Varying a minibinder against a DsbA family oxidoreductase

The target is a DsbA family oxidoreductase from Sporomusaceae.

Target sequence: MRRSLRVVFDFACPYCYLLWGYVQELRRTAPVQLEWLPWEINPDLTLAGKVLQPGASGVSQPDQLGASLGLVPSARTVLSNTHQALAALEFAKDHGQGDAWLDAVFPAHFVDGQDIGQLPVLLQLAQEIGFDVQELEAALQAGRYDQRLLDNEAYCQEHQIEWVPTVLWGQEKLLEGVISFSVFKDTLKTLF

Starting binder: GVEELQKKLKKYANEMSKSDYEVRYQLMFAVEYKKNPEILKKLLEMAESGIYDPEKIEEVVDQ

This is the structural model for those sequences.
């Protein structure tokens, strides 16, 4: 029986961005293979998103976990609707480019402060990493991946997944919510 | 002990509406990262009293 490492996540979550950063750091010295499963945590957020106020409560707490790796999640300026960014991840997975999409979108949002809820932003990122931009746009406008996103949410409800990020090994929840680099690294060591 | 306080606070964080996202993650940050029993005890008292003001929560968490 083969187990796989998976992460339930949303692009809007600063702790998910930190986990992505931890994976990038570990990949400097060893292969780390995992699949990122979408869970849209702000489904009621409009396409305009929400401008983030500097110094709002709790905004800088994730920075404490990211400091040793130079990750500053609080530097972003907008809380984006993530539906289309997550649908585009599923498109990217079907083309073998899921990691490339994660590596484009997380920094665009958390480092460059881009509004990843906006289709023109997503299409520009897609162009920069070599996606078929016309095919992606058609898929997003047709809602081709919306059922897959709903299926992922149903999986989370069935398995009582209450947090992003949630790290799964097979169907076992290993870590959830607020995860430090040392805890993530040590947990992965027990698997390999 | 600290572990019992962590369990109780995590239960409250799990039971909160996801629309209270900011406070929910502040409580989890205290549970999983701070681990200071005086902080955890004060947060538990606030949660049991129904106090979920993000600014008041942050003041306690960041002590």
């Amino acid at each position: 029986m083969r187990r796989s490492l998976r992460v339930v996540f949303d692009f809007a979550c600063p702790y998910c961005y930190l986990l992505w950063g931890y994976v990038q750091e570990l990949r400097r010295t060893a292969p780390v293979q995992l699949e990122w499963l979408p869970w849209e945590i702000n489904p009621d957020l409009t396409l305009a998103g929400k401008v983030l106020q500097p110094g709002a409560s709790g905004v800088s707490q994730p920075d404490q976990l990211g400091a040793s790796l130079g990750l500053v999640p609080s530097a972003r300026t907008v809380l984006s609707n993530t539906h289309q960014a997550l649908a585009a991840l599923e498109f990217a997975k079907d083309h073998g480019q899921g990691d490339a999409w994660l590596d484009a979108v997380f920094p665009a949002h958390f480092v460059d402060g881009q509004d990843i809820g906006q289709l023109p932003v997503l299409l520009q990122l897609a162009q920069e990493i070599g996606f078929d931009v016309q095919e992606l746009e058609a898929a997003l406008q047709a809602g081709r991946y919306d059922q897959r996103l709903l299926d992922n949410e149903a999986y989370c409800q069935e398995h009582q997944i209450e947090w992003v990020p949630t790290v799964l090994w097979g169907q076992e929840k290993l870590l959830e919510g607020v995860i430090s680099f040392s805890v993530f690294k040590d947990t992965l060591k027990t698997l390999f | 002990g600290v572990e019992e306080l962590q369990k109780k606070l995590k239960k409250y964080a799990n039971e909160m509406s996801k629309s209270d996202y900011e406070v929910r993650y502040q409580l989890m940050f205290a549970v999983e990262y701070k681990k200071n029993p005086e902080i955890l005890k004060k947060l538990l008292e606030m949660a049991e009293s129904g106090i979920y003001d993000p600014e008041k929560i942050e003041e306690v968490v960041d002590q």

All structures and effects on binding described here come from a prediction model, not from measurement.

The first variant is K10R/N14D/E58Q. In the binder's first helix, Lys10 grazes target Glu176 and Asn14 hydrogen-bonds to target Trp163, while Glu58, in the fourth helix, bonds to target Ser57 and the Gly58 backbone. The variant is predicted to weaken binding sharply, and the model cannot place it reliably. Moving a negative charge from position 58 to 14 may disturb both polar sites.

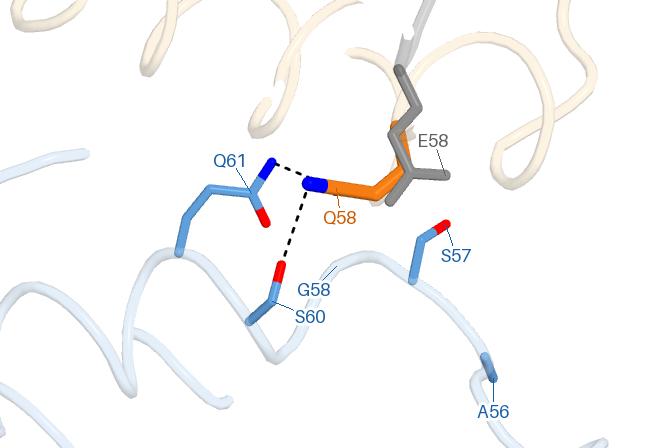
E58Q near target Ser57, Gly58 and Gln61, with the old side chain gray, the new one orange and target residues blue. Only one of the repeated predictions is pictured each time, with dashes for its possible hydrogen bonds; the description keeps to bonds found in a majority of the models.

R24Y/Q26D/F29P alters the binder's second helix. Arg24 forms a salt bridge with target Glu162, Gln26 hydrogen-bonds to target Gln61, and Phe29 lies against target Gln61, Gln64, Leu65 and Val178. By the model, this variant is far less likely to bind, with no dependable pose. Proline lacks the backbone NH a helix needs, making it a natural suspect, though the arginine's charge goes too.

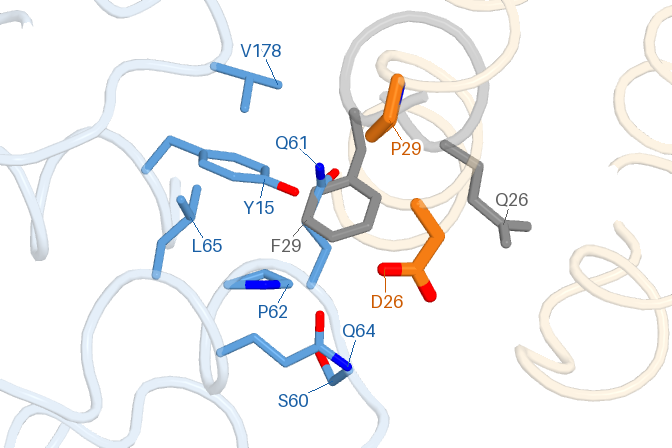
F29P and Q26D near target Gln61, Gln64, Leu65 and Val178.

In E22Q/Y33H/E58Y, the outgoing Glu22 and Glu58 both contact target Ser57, and Tyr33 rests on target Gln64 and Leu65. Affinity is expected to fall steeply. Gln22 hydrogen-bonds to Ser57, His33 keeps only Leu65, and Tyr58 lies along target Ser57, Gly58 and Gln61. Its ring may be a poor substitute for the glutamate's hydrogen bonds.

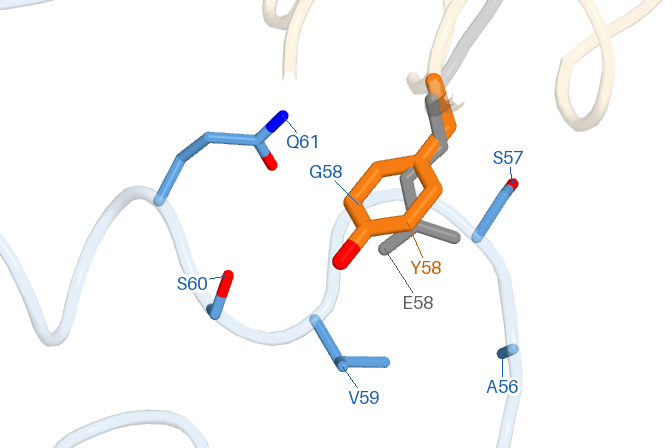
E58Y beside target Ser57, Gly58 and Gln61.

A47V/V61I enlarges Ala47, a third-helix residue with no steady target contact, and Val61, a fourth-helix residue that brushes target Gln61. Predicted binding is essentially unchanged, so the starting design remains the parent. Neither new side chain engages the target any further. Elsewhere, binder Lys18 gains a salt bridge to target Glu162 and binder Gln26 lets go of Gln61, with no apparent net effect.

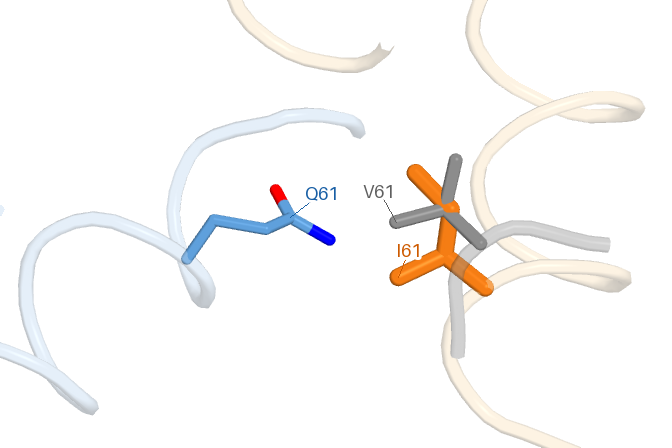
V61I next to target Gln61.

E22K/Y33I replaces Glu22, which leans on target Ser57, and Tyr33, which covers target Gln64 and Leu65. The pair is expected to enhance affinity, and this variant becomes the parent. Lys22 makes no lasting contact and binder Gln26 largely withdraws, but Ile33 touches both Leu65 and Val178 on the target. A branched hydrocarbon plausibly suits those nonpolar residues, although the lysine could also contribute.

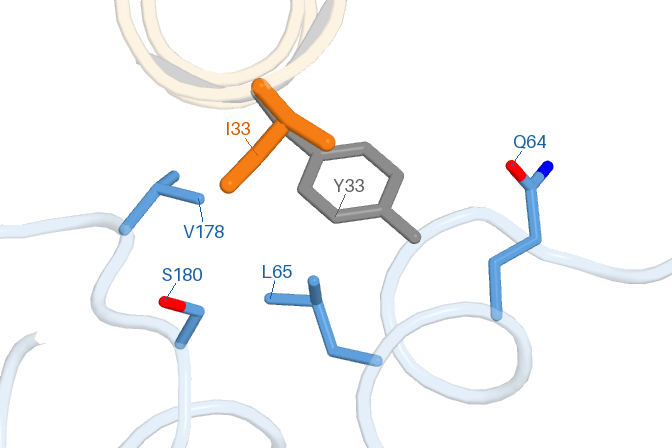
Y33I among target Gln64, Leu65 and Val178.

K18L/Y25L/M28L puts leucine at three binder sites. Lys18, in a loop, touches target Trp39 and Glu162. In the second helix, Tyr25 contacts target Tyr15, Trp163 and Gly177 and hydrogen-bonds to the Val164 backbone, while Met28 meets target Trp163 and Val178. Predicted binding is much weaker, and no convincing complex forms. Leucine cannot supply the tyrosine's ring or hydroxyl, which may explain much of the loss.

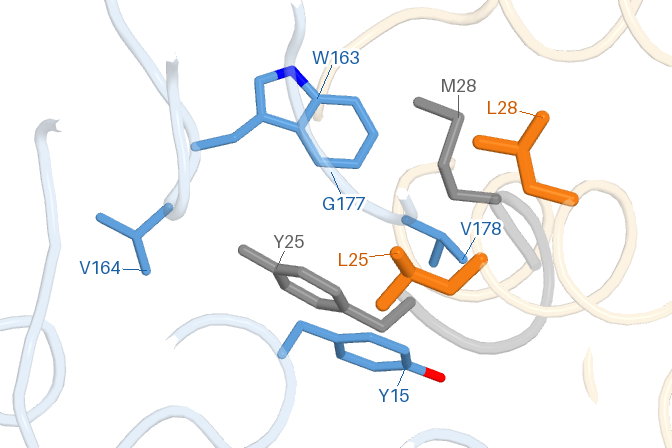
Y25L and M28L near target Tyr15, Trp163, Val164 and Val178.

Y25K/V61I changes the same tyrosine, between target Tyr15 and Trp163, along with the valine at the edge of target Gln61. The model finds this variant much less likely to bind and gives it no firm position. Since V61I was tolerated earlier, the likelier cause is a flexible, charged lysine where an aromatic ring sat.

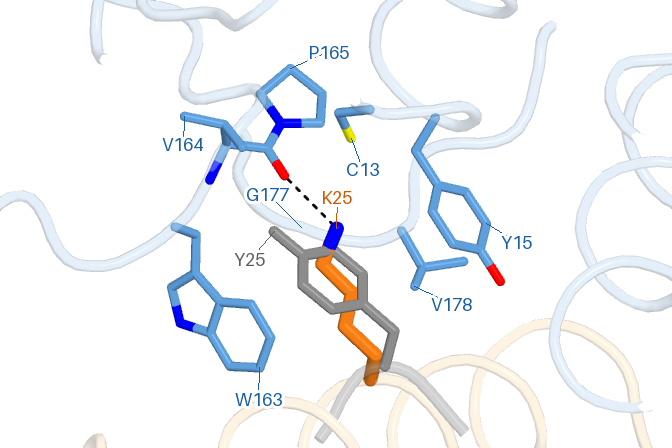
Y25K near target Tyr15, Trp163 and Val164.

Y25Q/Q26A/I33Y combines a change at Tyr25 with changes at Gln26, now barely reaching target Gln61, and Ile33, on target Leu65 and Val178. A large drop in affinity is expected, and the binding mode is uncertain. Glutamine can hydrogen-bond but probably cannot fill the ring's space, and the variant also gives up the parent's isoleucine.

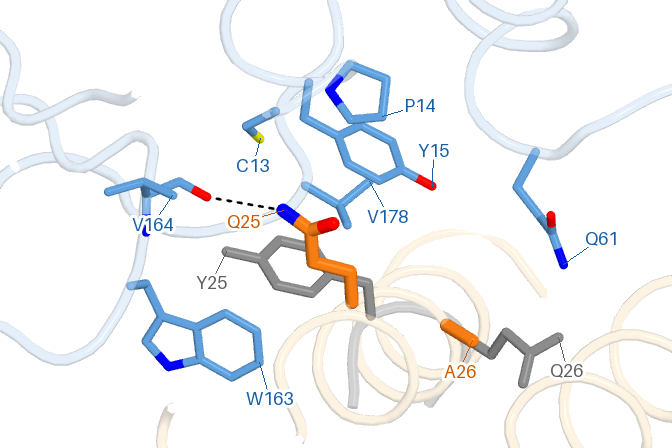
Y25Q and Q26A near target Tyr15, Gln61, Trp163 and Val164.

Y21H/R24Y/F29K spans the second helix. Tyr21 skims target Cys13, Pro14 and Ile41, Arg24 pairs with target Glu162, and Phe29 sits by target Leu65 and Val178. These substitutions are predicted to weaken binding greatly, leaving no trustworthy pose. Removing a positive charge beside a glutamate and adding one beside nonpolar residues could both be costly.

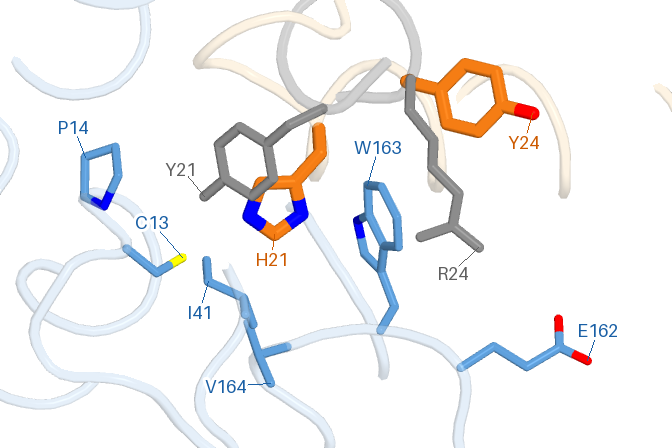
Y21H and R24Y near target Cys13, Pro14, Ile41 and Glu162.

K18V/Y25L/F29Y involves Lys18 at target Trp39 and Glu162, Tyr25 at the target's Val164 backbone, and Phe29 at its Gln61 to Leu65 helix. Binding is far less likely by the model, which settles on no clear arrangement. As in the other variants lacking Tyr25, losing its packing and hydrogen bond is a plausible cause.

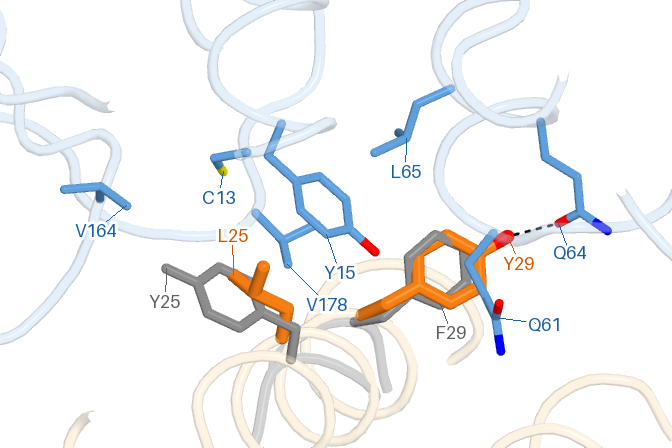
F29Y and Y25L near target Tyr15, Gln64, Leu65 and Val164.

K18M/F29Y/V61E changes Lys18 and Phe29 at those same sites, plus Val61, which only grazes target Gln61. The combination is predicted to strengthen binding, and all three substitutions pass into the new parent. Met18 nestles against target Trp39, Ile41 and Trp163. Tyr29 gives up target Leu65 but hydrogen-bonds to Gln64, and binder Glu61 bonds to target Gln61. Binder Tyr21 also settles onto target Cys13, while Arg24 loses its salt bridge. Matching nonpolar with nonpolar and polar with polar probably helps, but no one substitution can be credited.

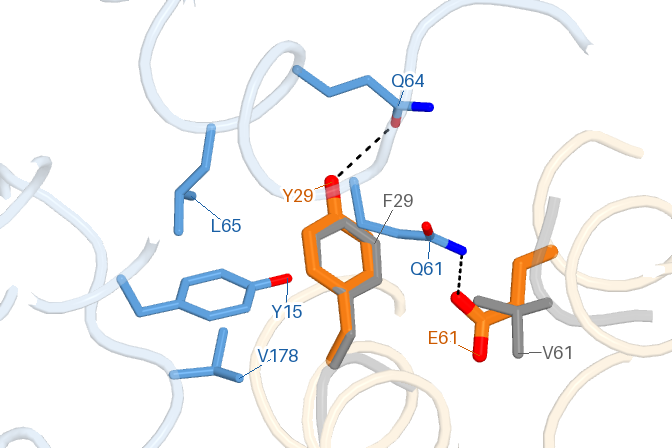
F29Y and V61E near target Gln61, Gln64 and Val178.

R24K/I33V/E58P replaces Arg24, which still bonds to the target's Glu162 backbone and lies on Trp163; Ile33, on target Leu65 and Val178; and Glu58, now without a steady contact. It is expected to reduce affinity substantially. Lys24 keeps the arginine's contacts, but the shorter Val33 hardly reaches its partners, and binder Tyr21 loses its packing. Looser contact, perhaps with proline straining the fourth helix, may be responsible.

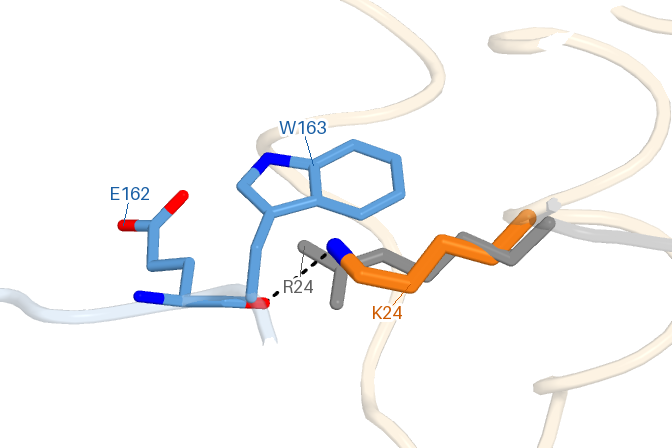
R24K beside target Glu162 and Trp163.

M18K/R24N exchanges the methionine at target Trp39, Ile41 and Trp163 and the arginine at target Glu162. The prediction is much weaker binding, without a credible pose. Lys18 was workable in earlier parents, so suspicion falls more on asparagine, which may be too short to stand in for Arg24.

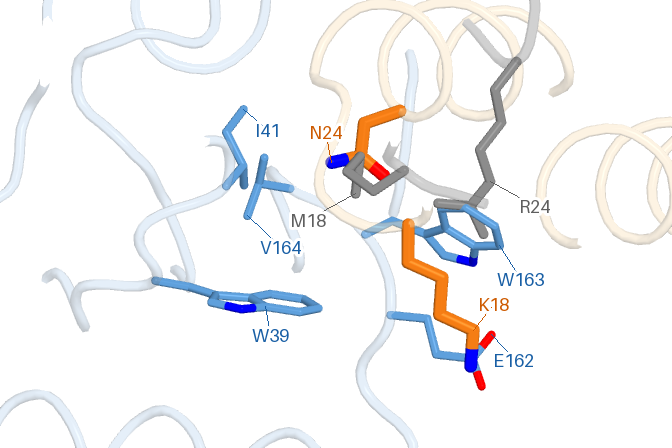
M18K and R24N near target Trp39, Ile41, Glu162 and Trp163.

D20N/Y29F alters Asp20, a loop residue with no stable target contact, and Tyr29, which hydrogen-bonds to target Gln64. Expected affinity drops markedly. Asn20 stays clear of the target, Phe29 regains Leu65 but cannot make the hydrogen bond, and binder Met18 slips off target Trp39. Earlier parents managed with Phe29, so these contacts do not fully explain so large a loss.

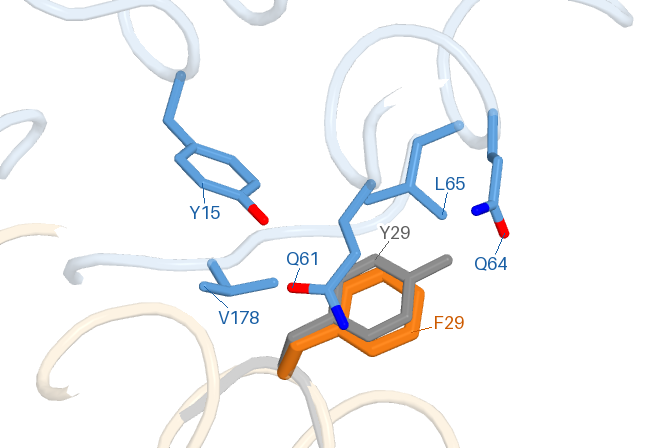
Y29F near target Gln61, Gln64, Leu65 and Val178.

In M28F/E61D, the original Met28 fits against target Trp163, Glu176 and Val178, and binder Glu61 hydrogen-bonds to target Gln61. The model rates binding as far less likely and cannot dock the variant with confidence. A rigid ring may crowd the methionine's site, and aspartate may fall short of the glutamine.

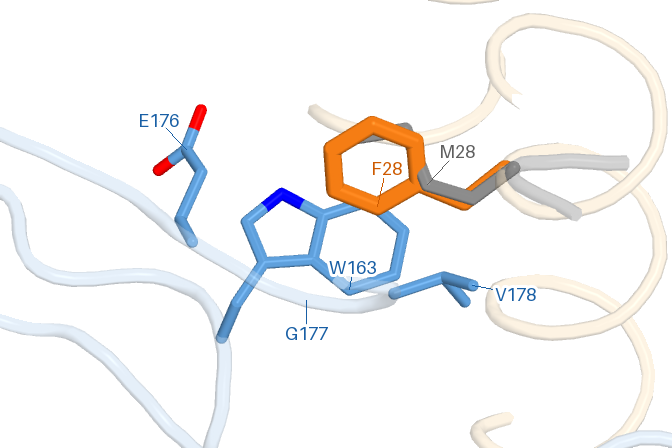
M28F near target Trp163, Glu176 and Val178.

K10R/R24T changes Lys10, at the fringe of target Glu176, and Arg24, against target Glu162 and Trp163. Binding is predicted to weaken severely, with no reliable placement. Threonine lacks arginine's reach and is less favorable in a helix, though K10R also appeared in an earlier variant that fared badly.

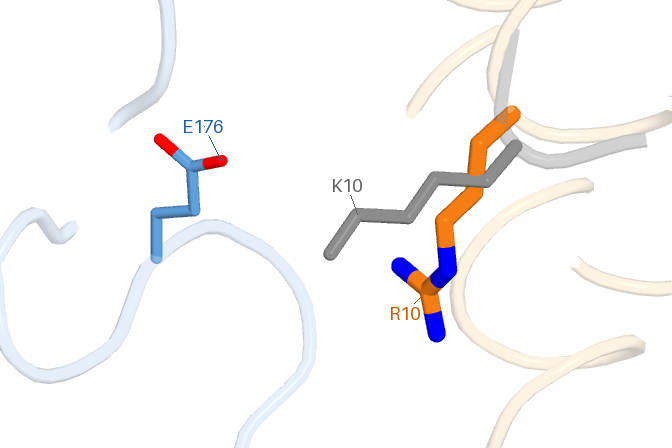
K10R near target Glu176, with the variant laid onto the parent's pose.

E32D/E58A shortens two binder glutamates: Glu32, which just touches target Val178, and Glu58, which has no persistent contact. This is expected to reduce affinity heavily, and the pose becomes uncertain. Such slight contacts do not account for the result.

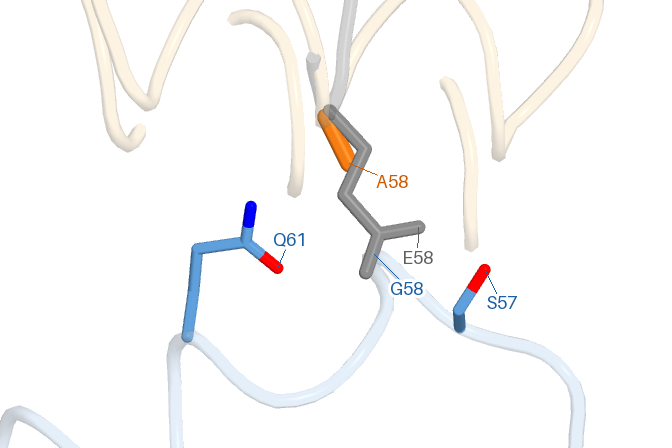
E58A near target Ser57, Gly58 and Gln61.

E32Q/I33F/E61D affects Glu32 and Ile33, both near target Val178, and Glu61, bonded to target Gln61. The variant is much less likely to bind, by the model, and finds no well-defined position. Phenylalanine may be too bulky for the isoleucine's place by target Leu65, and the shorter aspartate is again a suspect.

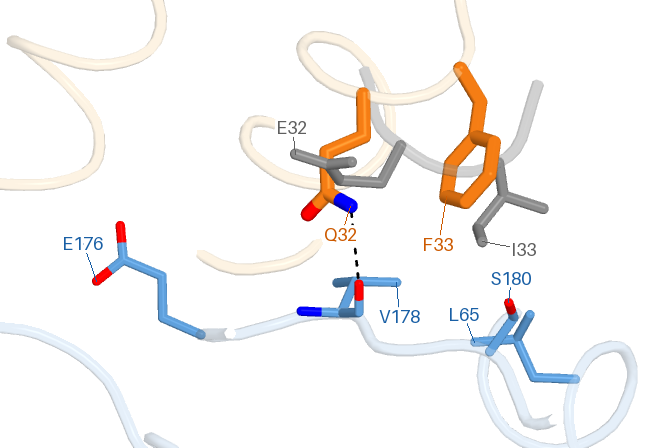
I33F and E32Q near target Leu65, Glu176 and Val178.

The best design overall carries K18M/E22K/F29Y/I33I's neighbors unchanged apart from Y33I and V61E; in full, it is K18M/E22K/F29Y/Y33I/V61E. It has a confidently modelled interface and is predicted to bind more strongly than the starting binder.

Final binder: GVEELQKKLKKYANEMSMSDYKVRYQLMYAVEIKKNPEILKKLLEMAESGIYDPEKIEEVEDQ

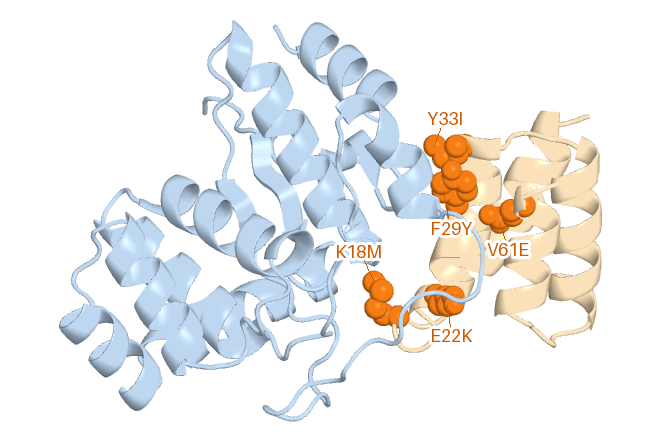
The final complex, with the target pale blue, the binder pale orange and the changed side chains as orange spheres.

The predictions favor a binder that surrounds target Trp163, using Ala13, Asn14, Met18, Arg24, Tyr25 and Met28. At position 25 they favor tyrosine, whose ring packs against the target while it hydrogen-bonds to the Val164 backbone. Position 24 appears to want a long side chain that reaches the Glu162 backbone, though a salt bridge is dispensable. Flexible nonpolar methionines suit positions 18 and 28, and Tyr21 covers target Cys13, Pro14 and Ile41. Further along, the model favors Ile33 against target Leu65 and Val178, with Tyr29 and Glu61 as hydrogen-bond partners for target Gln64 and Gln61.

The predictions argue against replacing Tyr25 or Arg24, putting proline in the helices, adding rings at 28 or 33, and shortening Ile33 or Glu61. Every variant changes several residues at once, so each of these preferences is an inference from combinations.